# Mutations in a minibinder against a phage winged helix-turn-helix protein

Our target is an ArnR1-like winged helix-turn-helix domain-containing protein from Bacteriophage sp., or possibly one domain of it: MNTIDRKFQIKLLKEMLKVYPHEYVNYPTSSTPISRELLSNLEDLVSRGFIEIRTHEGDEGRIDAIMTNITEEGRKFLATLSD

We start from this 89-residue minibinder: NKSKYDIMPEILRELKERYIEEAKKEGVEIEDEDEAMAVATELFNELINEAKDKFDLSSDESYLKLKNSPEFQKLMDEYAKKRVKELLQ

Computed backbone of the complex, before any changes:
Amino acid sequence: MNTIDRKFQIKLLKEMLKVYPHEYVNYPTSSTPISRELLSNLEDLVSRGFIEIRTHEGDEGRIDAIMTNITEEGRKFLATLSD
Amino acid sequence: NKSKYDIMPEILRELKERYIEEAKKEGVEIEDEDEAMAVATELFNELINEAKDKFDLSSDESYLKLKNSPEFQKLMDEYAKKRVKELLQ
């Protein structure tokens, strides 16, 4: 199982906030360790209630995008991380 | 009727193609599809961050109009060119 990395998660939440209320797009690639680390941290963020996840299936049912949206709780969490 | 969730992958594909073409104009061949898609995804999120202040992104109809607008097409070109310039540094 890939490591949960809080600094990485905070970076992800900040990127999602930049496009809020529009979904943030994540490109999943199963062929690299970075992709597995991304997915593990996204799943942890879902379990904490900080993001919602939606997948888009492309041609032939393959997932070609993972869309995330930061929740109110995720935004509140970021707000506690002042200077 | 296309939803924005059908349109978003089309925009990603167009950004990838523009990035590859702009790189080719500068003599760089982008051969790694995963790299190209990762770049396209970064460009998409950056472009949406700018676009959300300039365009209506709230409905499927408005999203389709965005994709087809000359202004948005120009932004996609500008972002692809900028990204290639950064690649060359």

Every structure and outcome here is predicted, and none rests on a binding measurement.

The site on the target runs from a helix bearing Lys18 and Val19, through a loop with His22 and Glu23, along a strand from Tyr24 to Asn26, and into a loop at Tyr27. Other target strands supply Arg54, His56, Asp64 and Met67. The binder's first helix faces target Glu23, His56 and Met67, its second lies along the Tyr24 strand, and its third reaches target His22. Each trial mutates the best binder so far, which we call the parent.

Trial 1. We begin with N45V, and predicted affinity decreases sharply. The binder's Asn45, in the second helix, rests against target Tyr24 and hydrogen-bonds to the backbone of target Val25. A valine side chain cannot make that bond, which may be why no reliable binding pose emerges.

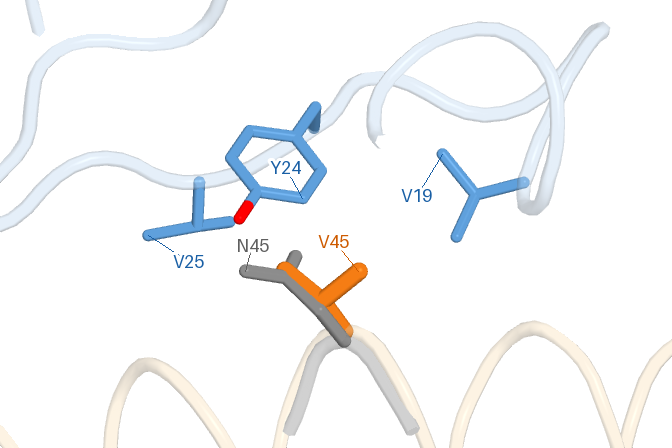
N45V is overlaid on the parent's pose, with the old side chain gray, the new one orange, and target Val19, Tyr24 and Val25 blue. The close-ups each come from a single predicted structure, whose polar contacts are dashed; the text goes by what most predictions agree on, which may be fewer bonds.

Trial 2. Y5F/K52F scores far below the parent. Tyr5, in the binder's first helix, hydrogen-bonds to target Glu23 and lies against target Arg54 and Met67, while binder Lys52, in the second helix, meets target Val19. The variant's placement is uncertain. Losing the tyrosine hydroxyl is a plausible cost, but so is crowding from the new ring at position 52.

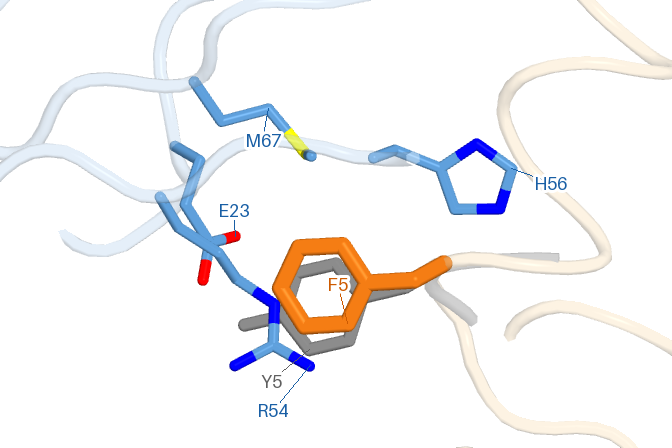
Y5F is overlaid on the parent's pose beside target Glu23, Arg54, His56 and Met67.

Trial 3. With N45L, predicted binding is much weaker, and the binder finds no convincing position. Leucine is close to asparagine in size and shape, so the missing polar link to the target's Val25 backbone is the likelier explanation.

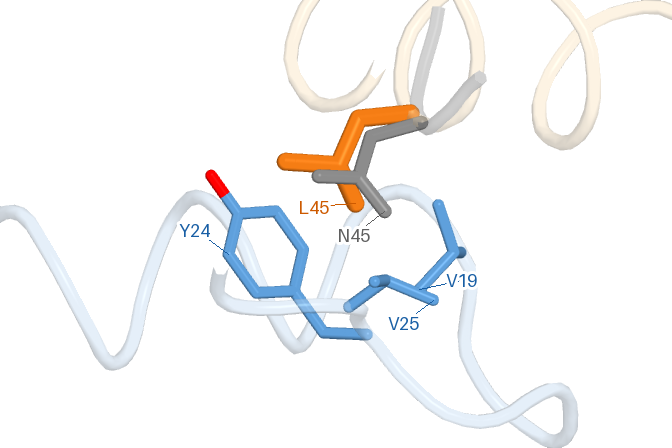
N45L is superimposed on the parent's pose near target Val19, Tyr24 and Val25.

Trial 4. Next comes N49V, and predicted affinity increases greatly. Binder Asn49, in the second helix, leans on target Lys18, and valine does the same, so the contacts alone do not explain the gain. Perhaps a nonpolar side chain better suits the hydrocarbon stem of that lysine. We carry N49V forward in the new parent.

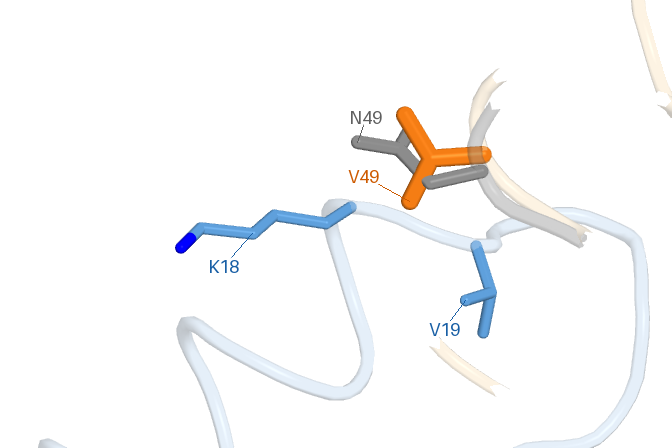
N49V is shown with target Lys18 and Val19.

Trial 5. D6Y/M8K makes predicted binding far weaker. In the binder's first helix, Asp6 has no lasting contact, whereas Tyr6 reaches target Glu23 and Arg54. Binder Met8 nestles against target His22 and Met67, but lysine holds neither. The binder's Lys4 and Tyr5 also let go of target Glu23. A charge may be unwelcome in the methionine's place, or the new ring may displace its neighbours.

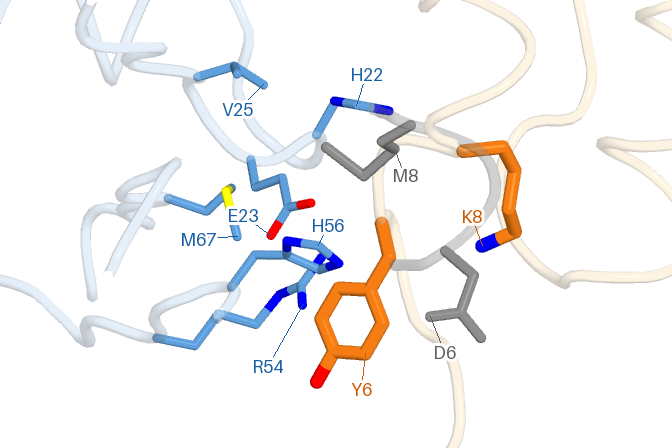
D6Y/M8K appears among target His22, Glu23, Arg54, His56 and Met67.

Trial 6. For M37F/F44A, predicted affinity decreases steeply. In the second helix, Phe37 keeps the methionine's contact with target Tyr27 and adds target Asp64, but Ala44 gives up the ring's packing against target His22 and Val25. Binder Asn45 now presses on that valine, while Lys4 and Tyr5 lose target Glu23. The hollow left at position 44 is a likely cause, though the mutations are not tested separately.

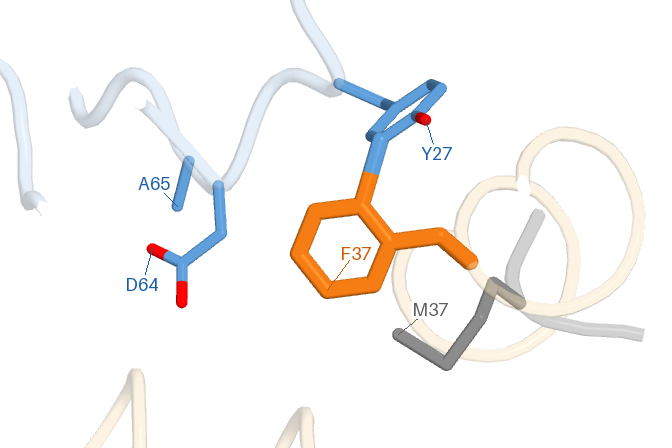
M37F is shown beside target Tyr27, Asp64 and Ala65.

Trial 7. M8R scores far below the parent. It replaces the methionine lying against target His22 and Met67, and no dependable complex results. With no second mutation involved, we have better grounds to infer that this spot prefers a nonpolar side chain to a positive charge.

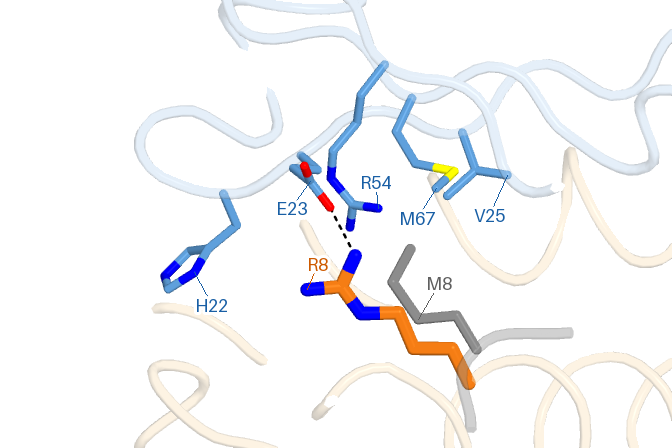
M8R is drawn with target His22, Glu23, Val25, Arg54 and Met67.

Trial 8. Predicted binding is much weaker with Y63P. Tyr63, in the binder's third helix, both packs against target His22 and hydrogen-bonds to it. Proline offers neither ring stacking nor a hydroxyl and can distort a helix, any of which could leave the pose as uncertain as it is.

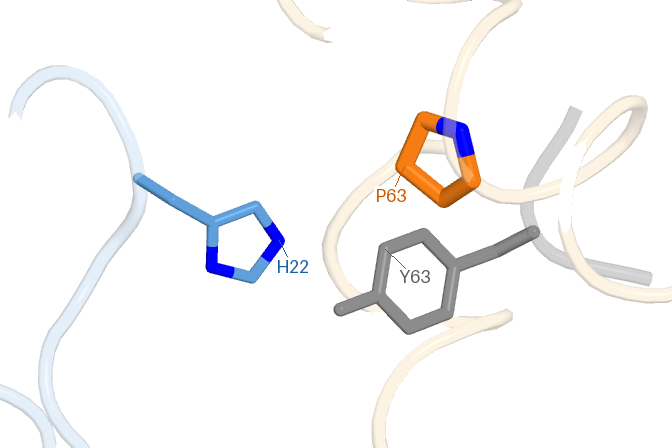
Y63P is shown next to target His22.

Trial 9. N45Q/Y63L brings a large decrease in predicted affinity, with no trustworthy pose. Glutamine keeps the amide but adds a carbon, possibly overshooting the backbone of target Val25. Leucine cannot reproduce the tyrosine's hydrogen bond to target His22. Either change could be responsible.

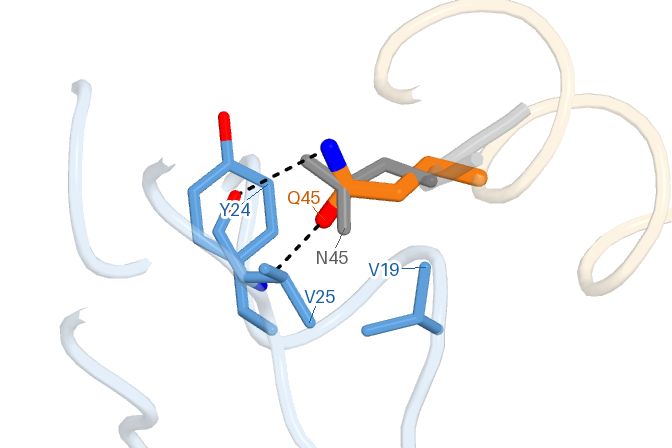
N45Q appears with target Val19, Tyr24 and Val25.

Trial 10. N45S scores far below the parent, and its docking is unresolved. Serine can form hydrogen bonds, but it is probably too short to reach the target's Val25 backbone while covering Tyr24. Polarity alone seems insufficient here.

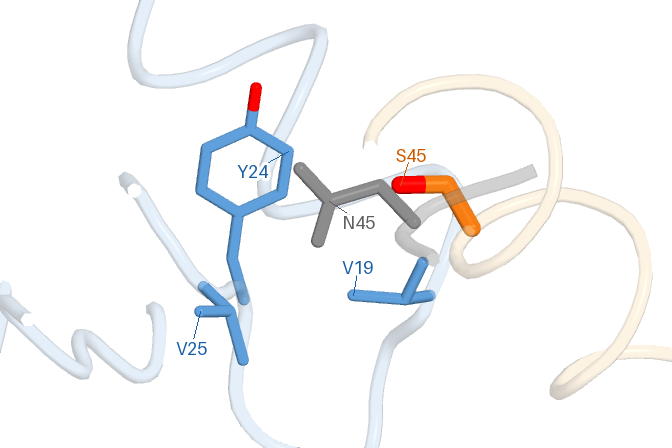
N45S is drawn near target Val19, Tyr24 and Val25.

Trial 11. With D6L, predicted binding is weaker. Neither side chain holds a steady contact with the target, yet the salt bridge from binder Lys4 to target Glu23 disappears. The effect may be indirect, through a shift at the start of the first helix.

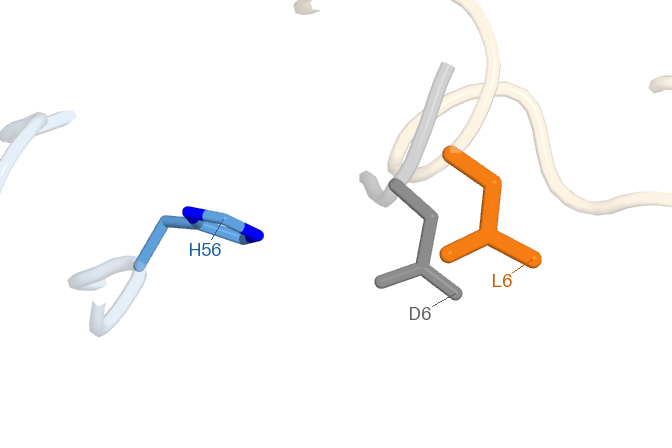
D6L is shown with target His56.

Trial 12. Predicted affinity decreases greatly with K4E/T41S, and the binder cannot be placed with confidence. The first mutation turns a salt bridge with target Glu23 into a likely repulsion. The second removes a methyl group where the second helix meets target Val25 and Tyr27. We cannot divide the loss between them.

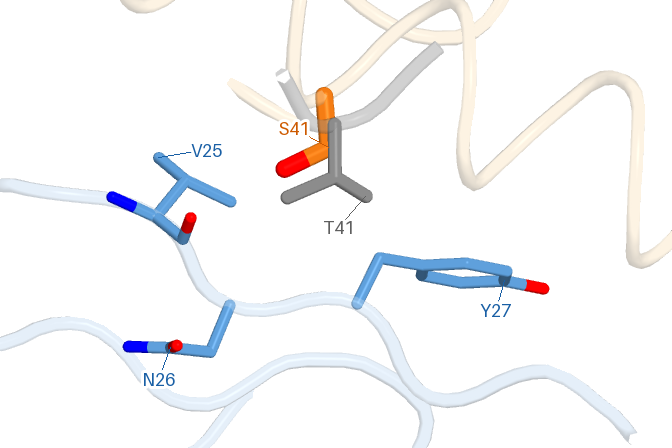
T41S appears beside target Val25, Asn26 and Tyr27.

Trial 13. D34S/N45R scores far below the parent and yields no reliable arrangement. In the parent's second helix, Asp34 hydrogen-bonds to target Tyr27, which serine may not reach. Arginine is probably too long to copy the asparagine's bond to target Val25, and the earlier single mutations suggest that this loss could suffice.

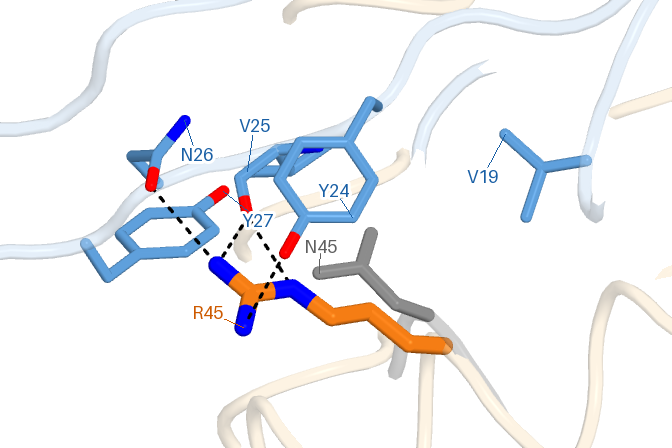
N45R is drawn with target Val19, Tyr24, Val25, Asn26 and Tyr27.

Trial 14. For P9S/L57K, predicted affinity decreases. Pro9, in the binder's first helix, sits against target His56, while serine only grazes target His56 and Asp64. In a binder loop, Lys57 keeps the leucine's contact with target His22 and adds target Pro21. Binder Phe55 replaces Phe44 against that histidine, Tyr5 gains a hydrogen bond to target Arg54, and Lys4 loses its salt bridge. The new contacts apparently do not repay the lost ones.

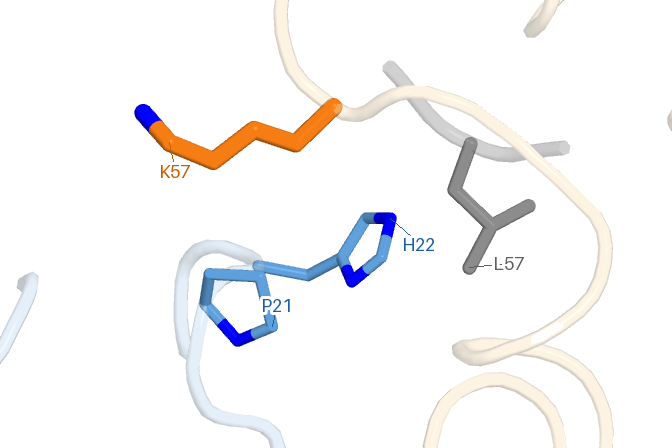
L57K is shown near target Pro21 and His22, with the parent overlaid on the new pose.

Trial 15. P9L/V49N gives much weaker predicted binding, with no well-defined pose. Leucine replaces the proline against target His56, and asparagine returns beside target Lys18. Undoing the gain of trial 4 probably contributes, so we learn little about leucine itself.

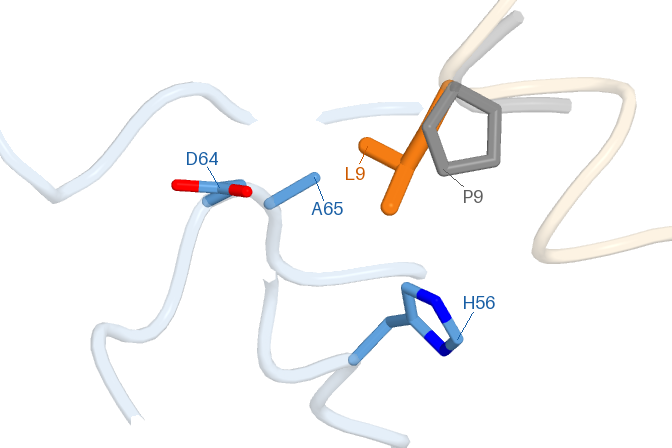
P9L appears with target His56, Asp64 and Ala65.

Trial 16. M8Q/A38F scores below the parent. Glutamine trades the methionine's packing against target His22 and Met67 for hydrogen bonds to target Glu23 and Arg54. Meanwhile, binder Lys4 and Tyr5 lose their polar bonds to that glutamate, and Tyr5 leaves target Met67. Position 38, in the second helix, only brushes target Tyr27 before and after. That points toward glutamine as the cost, without proving it.

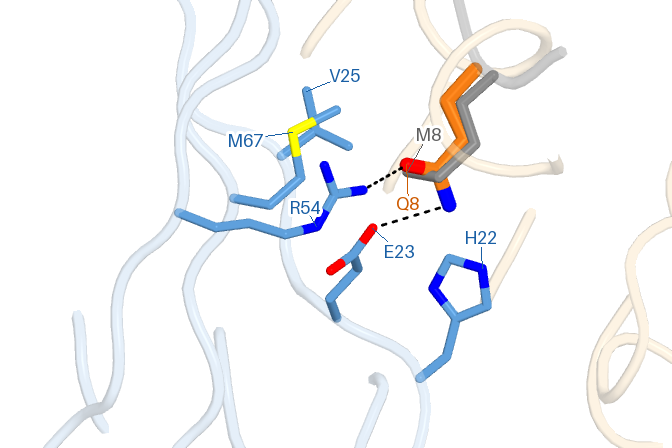
M8Q is drawn among target His22, Glu23, Val25, Arg54 and Met67.

Trial 17. With P9I/S69N, predicted binding is stronger. Binder Ile9 keeps the contact with target His56 and extends to target Tyr27, and binder Arg13 gains a salt bridge to target Asp64. Position 69, in a binder loop, has no persistent target contact in either form. Isoleucine may fill the space better and allow a more regular helix, but its effect is not isolated. We keep both mutations.

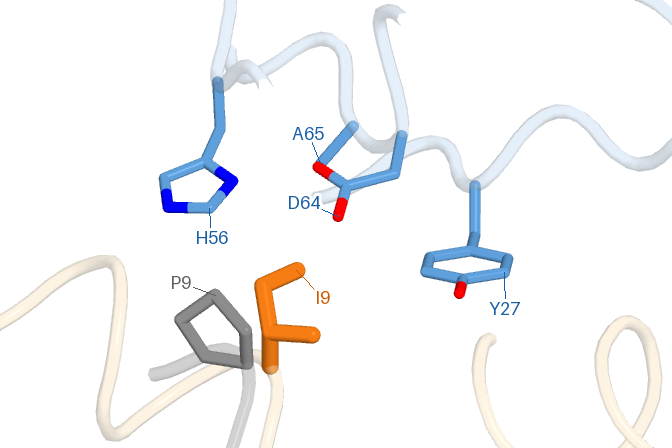
P9I is shown with target Tyr27, His56, Asp64 and Ala65.

The best design overall is therefore P9I/N49V/S69N, which scores far above the start and has a confidently predicted interface: NKSKYDIMIEILRELKERYIEEAKKEGVEIEDEDEAMAVATELFNELIVEAKDKFDLSSDESYLKLKNNPEFQKLMDEYAKKRVKELLQ

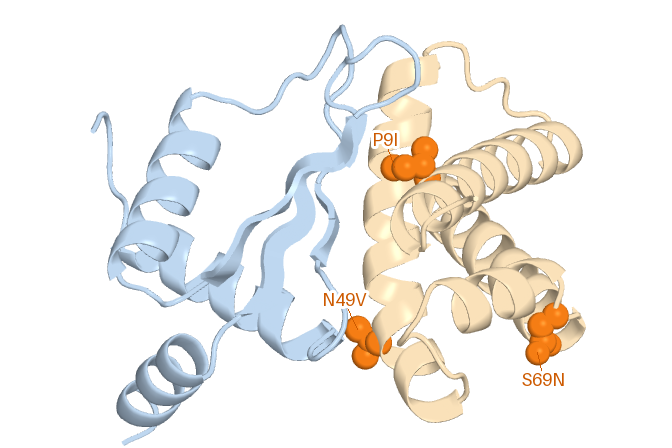
The whole final complex has the target in pale blue and the binder in pale orange, with side chains that differ from the start as orange spheres.

So what does this target want from a binder? Along the second helix, the predictions favor asparagine at position 45, bonded to the target's Val25 backbone, and a small nonpolar valine at 49 against target Lys18. They favor surrounding target His22 with the binder's nonpolar and aromatic Met8, Phe44, Ile48, Leu57 and Tyr63, the tyrosine adding a hydrogen bond. Target Glu23 is best served by a positive Lys4 and the hydroxyl of Tyr5. Isoleucine at 9 appears to suit target Tyr27 and His56, alongside the salt bridge from binder Arg13 to target Asp64. Several of these preferences rest on paired mutations, and that for Ile48 on contacts alone.

The predictions argue against replacing binder Asn45, putting charged or polar side chains at position 8, or placing proline at 63. They also favor keeping binder Asp6, which hydrogen-bonds to target His56 in the final design. Finally, they discourage new contacts that come at the expense of those around target His22 and Glu23.